# Substitutions in a minibinder designed against ribosomal protein bS6

The target was bS6, a protein of the small ribosomal subunit, from a Lentisphaerota bacterium. The binding site spanned a face of its β-sheet, a neighbouring loop and a helix, and combined hydrophobic patches with many basic side chains.

Target sequence, possibly one domain of the protein: MNGVEPMMKKYDALYIFVNAPKDEGLDNLIEKVGAEITRLGGELVGSETLGKRNFARPMRKRDSGVYIRIRFAIEPDKIAALRARYAIMEEVFRVQILSVDERREQLVIDQAARRKAKAEAAAADAEEAAADADDDDSDDDR

Starting binder, 71 residues: SVIEEVIAEALKQFEEDGLDGDISEIEVESYLLDEDEDSYLYLYIVYVYAYDEDGDEFVQPYYFFVEFPAQ

A model of the two together, with the target as the first chain:
């Protein structure tokens, strides 16, 4: 029985795809590269597209690529295996996996929480304002 | 320099994003991603730290892939 607790660390992965399909097919590609992370016991945090970018020069007869960022957590021991899996995937032209800075990650968490709280407060205020207006108009007295 | 160029572009995008923050720090990281006979490819990450209108700190990253010819 191996009771070693996994030490999970957070990472950012930046991918360059050179044969990426548009829109719906891009989501499938993101799912495919994300599956390699979960197959190794990692947890996906989120993803975002950074868009299509031209290279300053063609690389291996290619002028551009689609850039994707995936945030995830995984045991550091699995990073080498993850890189090896991406190296054989033709869709993944390049990938850079970066450790997440603790201070920076805390800021990201805090700013996301503030945005969520502001959105919820704005929705609550709008609902309350509508309810108050209805009450006043329903009274028929003089 | 390339560093000055990516900082300038990041600040332009920061303004275009409408983030209206008081910038407090700019941090640049660079990584060589690939080098072959024709070129080398760098990733530059510019982290813009700022305070929002409520005085809370936030960070906005900007990513720049820059390829240099080998010759």
């Amino acid at each position: 029985m191996n009771g070693v607790e996994p030490m999970m660390k957070k990472y950012d992965a930046l991918y360059i795809f050179v044969n990426a399909p548009k829109d719906e097919g891009l989501d499938n590609l993101i799912e495919k590269v994300g599956a390699e992370i979960t197959r190794l016991g990692g947890e996906l945090v989120g993803s975002e597209t950074l868009g299509k970018r031209n290279f300053a020069r063609p690389m291996r007869k290619r002028d551009s690529g689609v850039y994707i960022r995936i945030r995830f957590a995984i045991e550091p021991d699995k990073i080498a295996a993850l890189r090896a899996r991406y190296a054989i995937m033709e869709e993944v032209f390049r990938v850079q996996i970066l450790s997440v800075d603790e201070r920076r990650e805390q800021l990201v968490i805090d700013q996301a929480a503030r945005r969520k709280a502001k959105a919820e407060a704005a929705a609550a205020d709008a609902e309350e304002a509508a309810a108050d207006a209805d009450d006043d108009d329903s009274d028929d007295d003089r | 320099s390339v560093i000055e160029e990516v900082i300038a572009e990041a600040l332009k995008q920061f303004e275009e994003d409408g983030l209206d923050g008081d910038i407090s720090e700019i941090e640049v990281e660079s990584y060589l991603l690939d080098e072959d006979e024709d070129s080398y490819l760098y990733l530059y990450i510019v982290y813009v730290y700022a305070y929002d209108e409520d005085g809370d700190e936030f960070v906005q990253p900007y990513y720049f892939f820059v390829e240099f010819p080998a010759q």

The binder met this site with three β-strands, which followed an N-terminal helix. All structures and all gains, losses and ties described here were computed, not measured. Each variant was made from, and compared with, the best design up to that point, termed the parent. Substitutions always refer to the binder.

## p.Tyr47Glu

The first variant changed Tyr47, a second-strand residue that lay against Arg104 of the target helix. The predicted outcome for binding was a decline, and the parent was kept. The variant could not be placed reliably on the target. Although glutamate can pair with arginine, the charge apparently did not replace the broad surface of the ring.

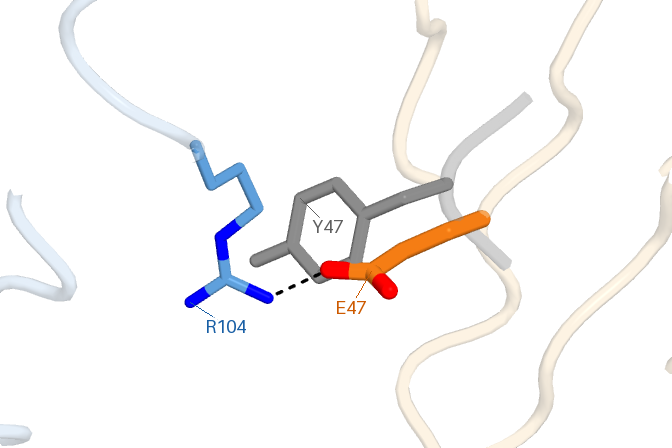
The p.Tyr47Glu substitution beside target Arg104, with the old side chain in gray, the new one in orange and the target in blue. Only one of the repeated predictions is pictured each time, with dashes for its possible hydrogen bonds; some don't hold up in repeat predictions, and the text doesn't count them.

## p.Tyr47Phe, p.Glu53Leu and p.Val59Ile

Tyr47 rested on target Arg104, and the loop residue Glu53 grazed target Lys118. Val59, in the third strand, touched target Arg104 and Leu107 and made a backbone hydrogen bond to Gln111. Checked in silico, the three substitutions looked neutral and were not retained. Phe47 and Ile59 preserved the old contacts, while Leu53 had no lasting partner. The hydroxyl of Tyr47 therefore seemed dispensable when the ring remained.

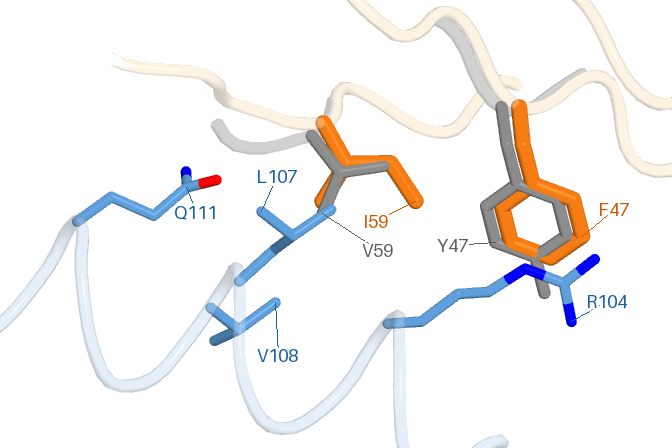
The p.Val59Ile and p.Tyr47Phe substitutions with target Arg104, Leu107, Val108 and Gln111.

## p.Asp34Ser and p.Tyr47Asn

Asp34, in the first strand, formed a salt bridge with target Arg94, and Tyr47 lay against target Arg104. According to the model, replacing both likely diminished binding, so the parent stood. No dependable complex emerged. The result agreed with a need for a ring at position 47, although loss of the salt bridge may also have contributed.

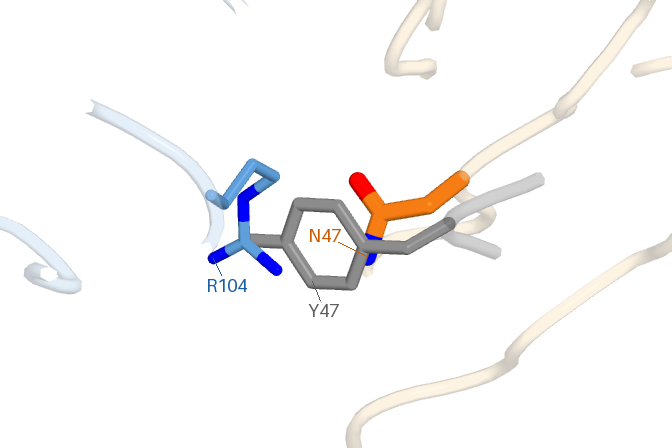
The p.Tyr47Asn substitution beside target Arg104.

## p.Ser39Gln and p.Ala70Ile

Neither Ser39, in the second strand, nor Ala70, near the C-terminus, made persistent contact with the target. Incorporating both substitutions left predicted affinity about the same, and they were set aside. The larger side chains also found no partner, which probably explained the tie.

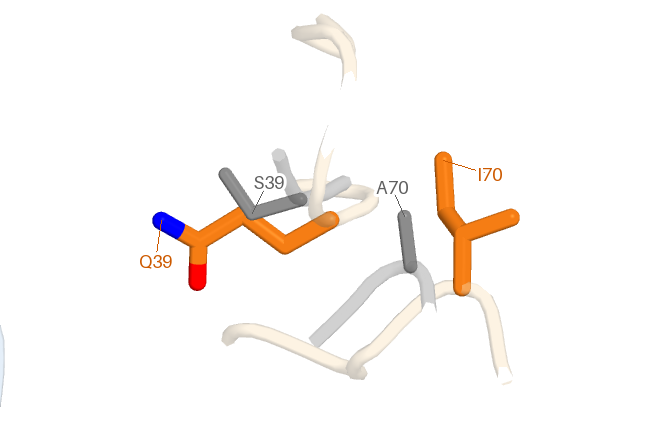
The p.Ser39Gln and p.Ala70Ile substitutions, with the old binder laid onto the new pose and no target residue near enough to be drawn.

## p.Asp34Tyr and p.Phe64Ile

Asp34 paired with target Arg94, whereas Phe64, in the third strand, had no stable contact. Predicted affinity stayed near that of the parent, which was kept. Tyr34 lay against target Phe93 and the binder shifted. Its Leu33 moved from target Gln96 to Ile16 and Tyr67, among other rearrangements, so new packing may have offset the lost salt bridge.

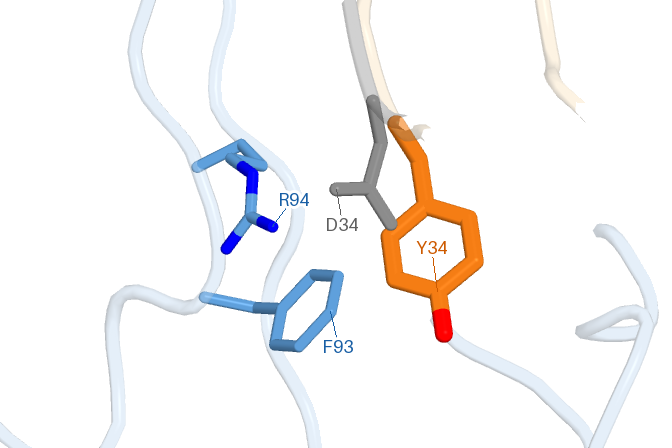
The p.Asp34Tyr substitution with target Phe93 and Arg94, the old binder laid onto the new pose.

## p.Asp56Glu, p.Phe58Tyr and p.Gln60Glu

All three positions lay in the third strand. Asp56 formed a salt bridge with target Arg114, Phe58 touched target Gln111, and Gln60 had no regular partner. With these substitutions, the binder's modelled hold tightened, and the variant became the parent. Glu56 still touched Arg114 but without the salt bridge, Tyr58 stayed against Gln111, and Glu60 gained a salt bridge to target Arg115. This new pairing with the basic helix was a plausible cause, although the substitutions were not separated.

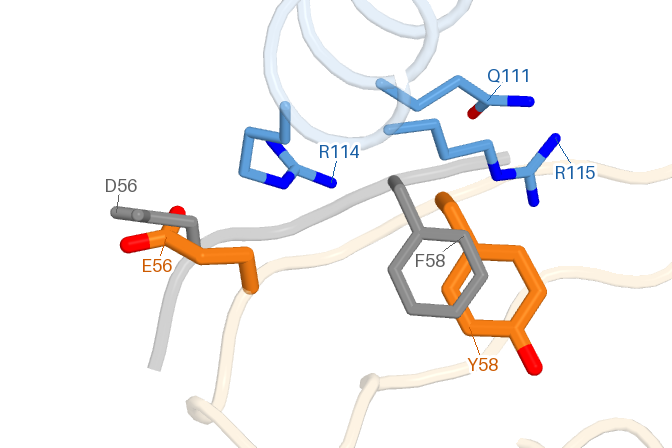
The p.Phe58Tyr and p.Asp56Glu substitutions with target Gln111, Arg114 and Arg115.

## p.Phe14Leu

The next substitution fell in the binder's helix, where Phe14 made no sustained target contact. The computed outcome was an improvement, and the variant was adopted as parent. Leu14 did not engage the target either, but binder Glu60 gained a hydrogen bond to target Gln111. The effect was presumably indirect, perhaps arising from how the binder's helix sat on its own sheet.

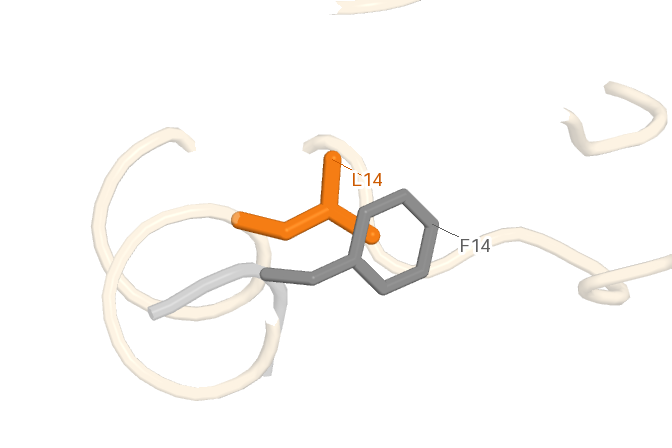
The p.Phe14Leu substitution, with no target residue close enough to be drawn.

## p.Tyr62Leu

Tyr62, in the third strand, only brushed Arg53 of the target loop. In silico, the substitution looked like a downgrade and was dropped. Leu62 lost that contact, and binder Glu60 lost its hydrogen bond to target Gln111, although contacts with target Arg103 appeared. The ring may have supported the strand more than its marginal contact suggested.

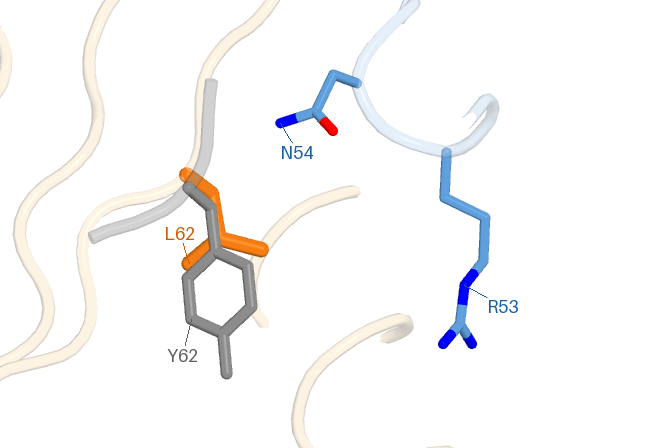
The p.Tyr62Leu substitution near target Arg53 and Asn54.

## p.Tyr49Gln

Tyr49, in the second strand, hydrogen-bonded to target Arg104 and lay against Leu107. The model indicated that glutamine here likely diminished binding greatly, and the parent remained. Gln49 kept neither interaction, and distant contacts with target Arg53, Phe93 and Arg94 were rearranged. Tyrosine probably suited this site because it offered both a nonpolar face for the leucine and a far-reaching hydroxyl for the arginine.

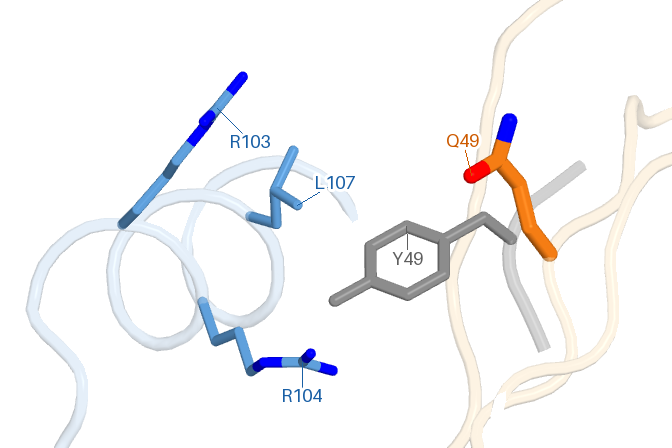
The p.Tyr49Gln substitution with target Arg103, Arg104 and Leu107.

## p.Leu33Val and p.Phe64Ile

Leu33, in the first strand, touched target Gln96 and made a backbone hydrogen bond to Arg94. In this parent, Phe64 lay across target Asn54, Phe55 and Ala56. Incorporating the pair reduced predicted affinity, so it was discarded. Val33 touched Ile16 and Gln96 but lost the hydrogen bond, and Ile64 retained only Ala56. Either loss could have mattered. The earlier tie involving p.Phe64Ile had arisen in a parent whose Phe64 did not yet engage this loop.

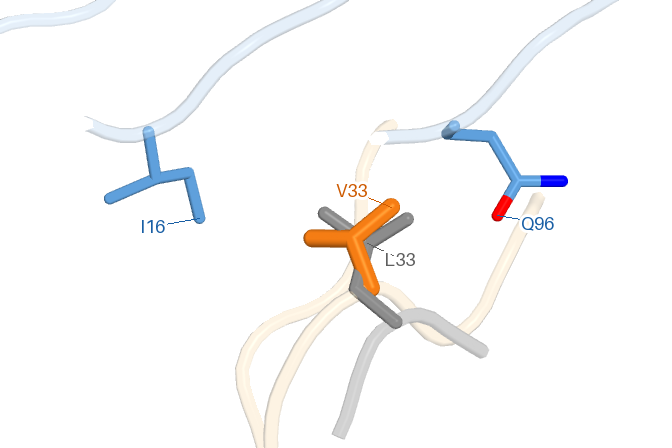
The p.Leu33Val substitution with target Ile16 and Gln96.

## p.Ser1Val and p.Leu19Ile

The N-terminal Ser1 grazed target Arg57, and the loop residue Leu19 grazed target Arg115. Predicted affinity fell far below that of the parent, which was retained. Neither new side chain held a contact, and binder Gln13 and Asp34 lost contacts with target Arg53 and Phe93, respectively. The local contacts did not explain so large a fall.

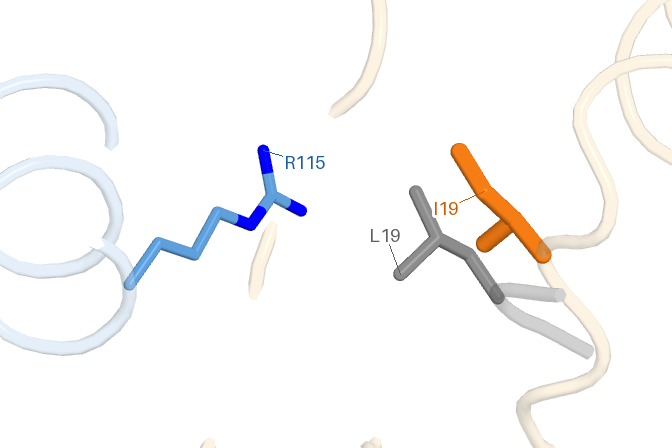
The p.Leu19Ile substitution near target Arg115.

## p.Leu19Phe and p.Val59Phe

Leu19 lay marginally against target Arg115, while Val59 sat on target Arg104 and Leu107. With both replaced, the modelled hold loosened sharply, and the parent stood. Phe19 had no stable partner. Phe59 kept the valine's contacts and added target Val108, yet interactions with target Arg53, Phe93 and Arg94 were lost elsewhere. The bulky ring may have displaced the binder, but both variants that replaced Leu19 fared badly, so that position was also suspect.

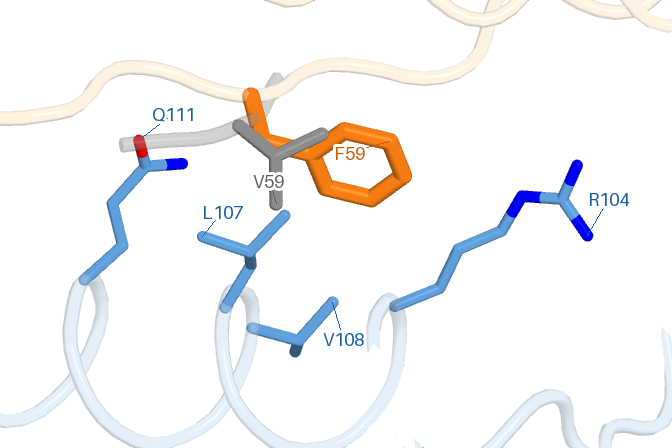
The p.Val59Phe substitution with target Arg104, Leu107, Val108 and Gln111.

## p.Asp17Glu

This variant lengthened Asp17, a helix residue that formed a salt bridge with target Arg53. The predicted outcome was essentially no change, and the parent was kept. Glu17 made the same bridge, suggesting that the flexible arginine accommodated either length of acid.

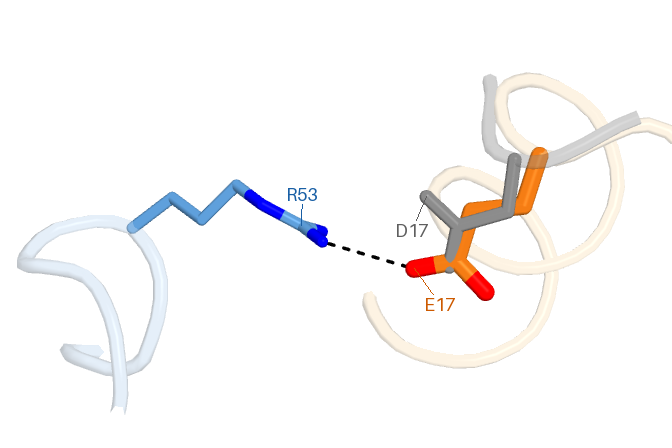
The p.Asp17Glu substitution beside target Arg53.

## p.Glu60Trp

Glu60 hydrogen-bonded to target Gln111 and formed a salt bridge with Arg115. Evaluated computationally, the substitution looked like a severe downgrade and was rejected. Trp60 lay against Arg115 but made neither polar interaction, and contacts with target Arg53 and Asn54 were also lost. A carboxylate appeared to suit this polar stretch of helix much better than a large ring.

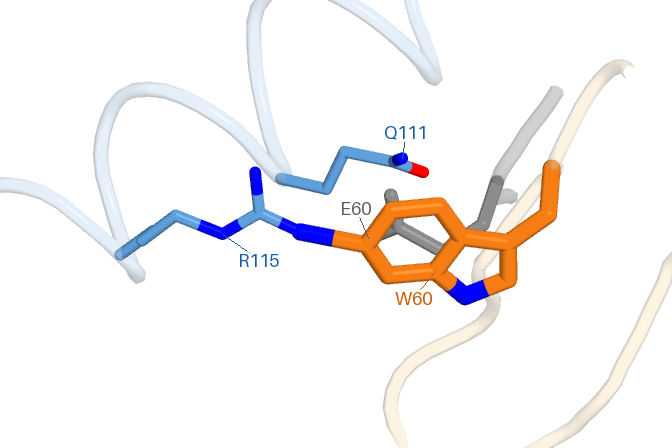
The p.Glu60Trp substitution with target Gln111 and Arg115.

## p.Val2Ile and p.Gln13Leu

Both positions lay in the binder's helix. Val2 touched target Arg57, and Gln13 rested on target Arg53, hydrogen-bonding to its side chain and backbone. By the model's account, the pair likely enhanced binding, and the variant became the parent. Ile2 only skimmed Arg57, and Leu13 stayed against Arg53 without hydrogen bonds. Binder Ser39 and Tyr63 gained hydrogen bonds to target Arg62 and Asp12, respectively. Leucine may have suited the aliphatic stem of Arg53 or stabilised the binder's helix, but neither substitution was tested alone.

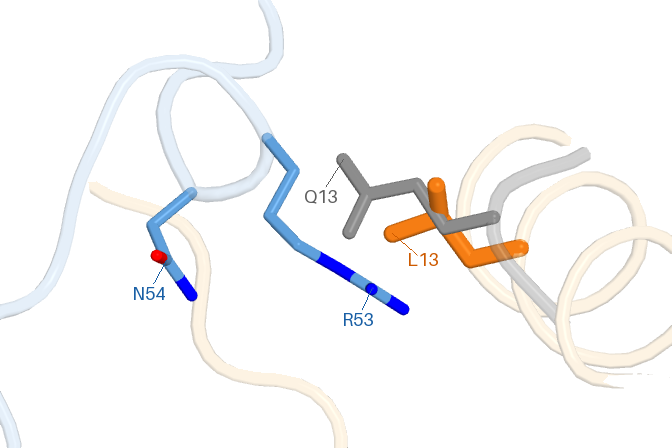
The p.Gln13Leu substitution with target Arg53 and Asn54.

## p.Glu27Asp, p.Phe64Tyr and p.Phe68Arg

Glu27, in the first strand, paired with target Arg104. In the third strand, Phe64 touched target Asn54 and Ala56, and Phe68 brushed target Arg57. Incorporating all three greatly reduced predicted affinity, and none was carried forward. Asp27 kept the salt bridge, but Tyr64 and Arg68 had no lasting contacts. The binder shifted, losing its salt bridges from Asp17 to target Arg53 and from Asp34 to target Arg62. Disturbed packing at position 64, or a positive charge near the basic loop, could have been responsible.

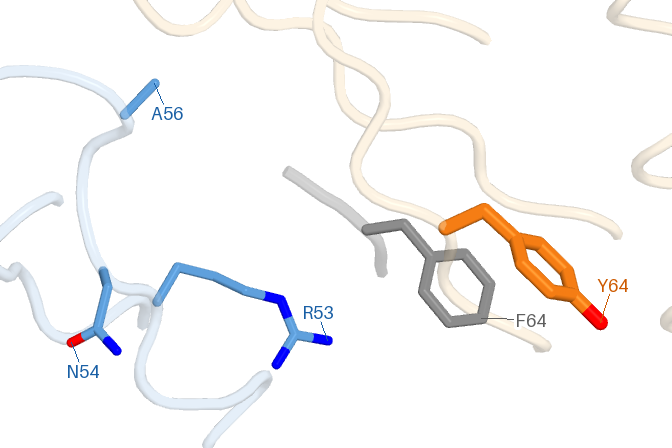
The p.Phe64Tyr substitution with target Arg53, Asn54 and Ala56.

## p.Leu33Phe, p.Tyr40Lys and p.Leu41Ala

Leu33 touched target Gln96 and hydrogen-bonded through its backbone to Arg94. In the second strand, Tyr40 grazed target Arg62, and Leu41 lay against target Met59 and Arg62. Predicted affinity was far lower than in the parent, which was retained. Phe33 touched Arg94 and Gln96 without the hydrogen bond, Lys40 had no partner, and Ala41 scarcely reached Met59. Salt bridges to target Arg53 and Arg62 again disappeared. Lost hydrophobic bulk, added positive charge and the larger residue at position 33 were all possible causes.

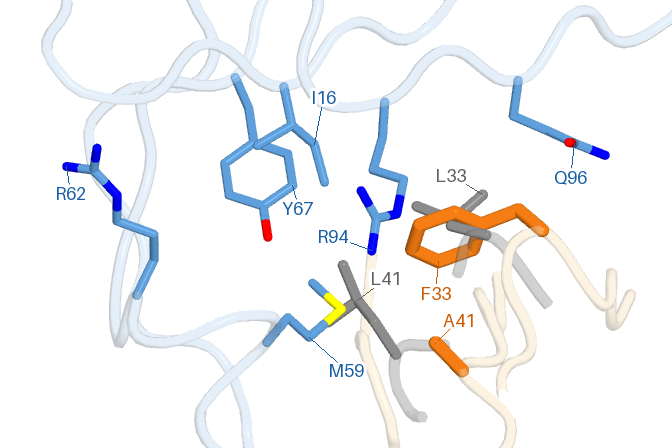
The p.Leu33Phe and p.Leu41Ala substitutions with target Ile16, Met59, Arg62, Tyr67, Arg94 and Gln96.

## The resulting design

The best design carried p.Val2Ile, p.Gln13Leu, p.Phe14Leu, p.Asp56Glu, p.Phe58Tyr and p.Gln60Glu. It was predicted to bind far better than the starting design, and its interface was modelled with confidence.

Final binder: SIIEEVIAEALKLLEEDGLDGDISEIEVESYLLDEDEDSYLYLYIVYVYAYDEDGEEYVEPYYFFVEFPAQ

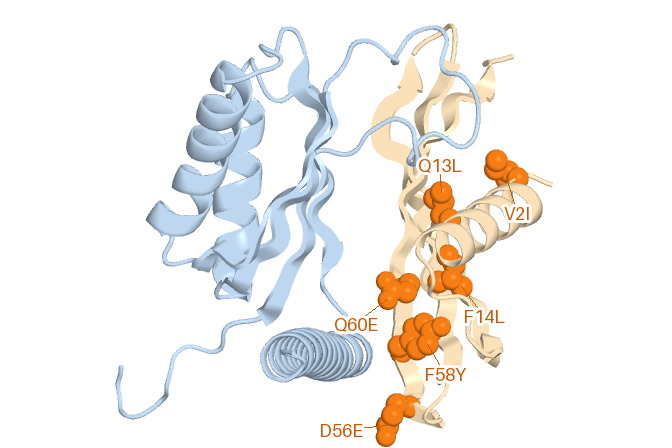
The whole final complex, with the target in pale blue, the binder in pale orange and side chains that differ from the start as orange spheres.

## What the predictions favoured

The clearest preferences, each supported by a single substitution, lay along the target helix. The predictions favoured an aromatic ring at binder position 47 against Arg104, tyrosine at 49 between Arg104 and Leu107, and glutamate at 60 facing Gln111 and Arg115. Away from the main contacts, they preferred leucine at 14 and tyrosine at 62.

Evidence from combined substitutions was less specific, but favoured valine or isoleucine at binder position 59, phenylalanine at 64, and leucine at 13, 19, 33 and 41. In the final model, binder Tyr31, Leu43, Tyr63 and Phe65 covered the target's sheet. Acidic residues met its basic side chains, including Glu27 and Glu29 at Arg104, Asp34 at Arg62 and Arg94, and Asp17, for which glutamate also served, at Arg53.

Overall, the predictions favoured an acidic binder with well-fitted aromatic and aliphatic side chains. They argued against replacing the rings at 47 and 49 with smaller polar residues, or the acid at 60 with a bulky ring. More tentatively, they disfavoured enlarging position 59 to phenylalanine, trimming Leu41, and adding positive charge near the target's basic loop.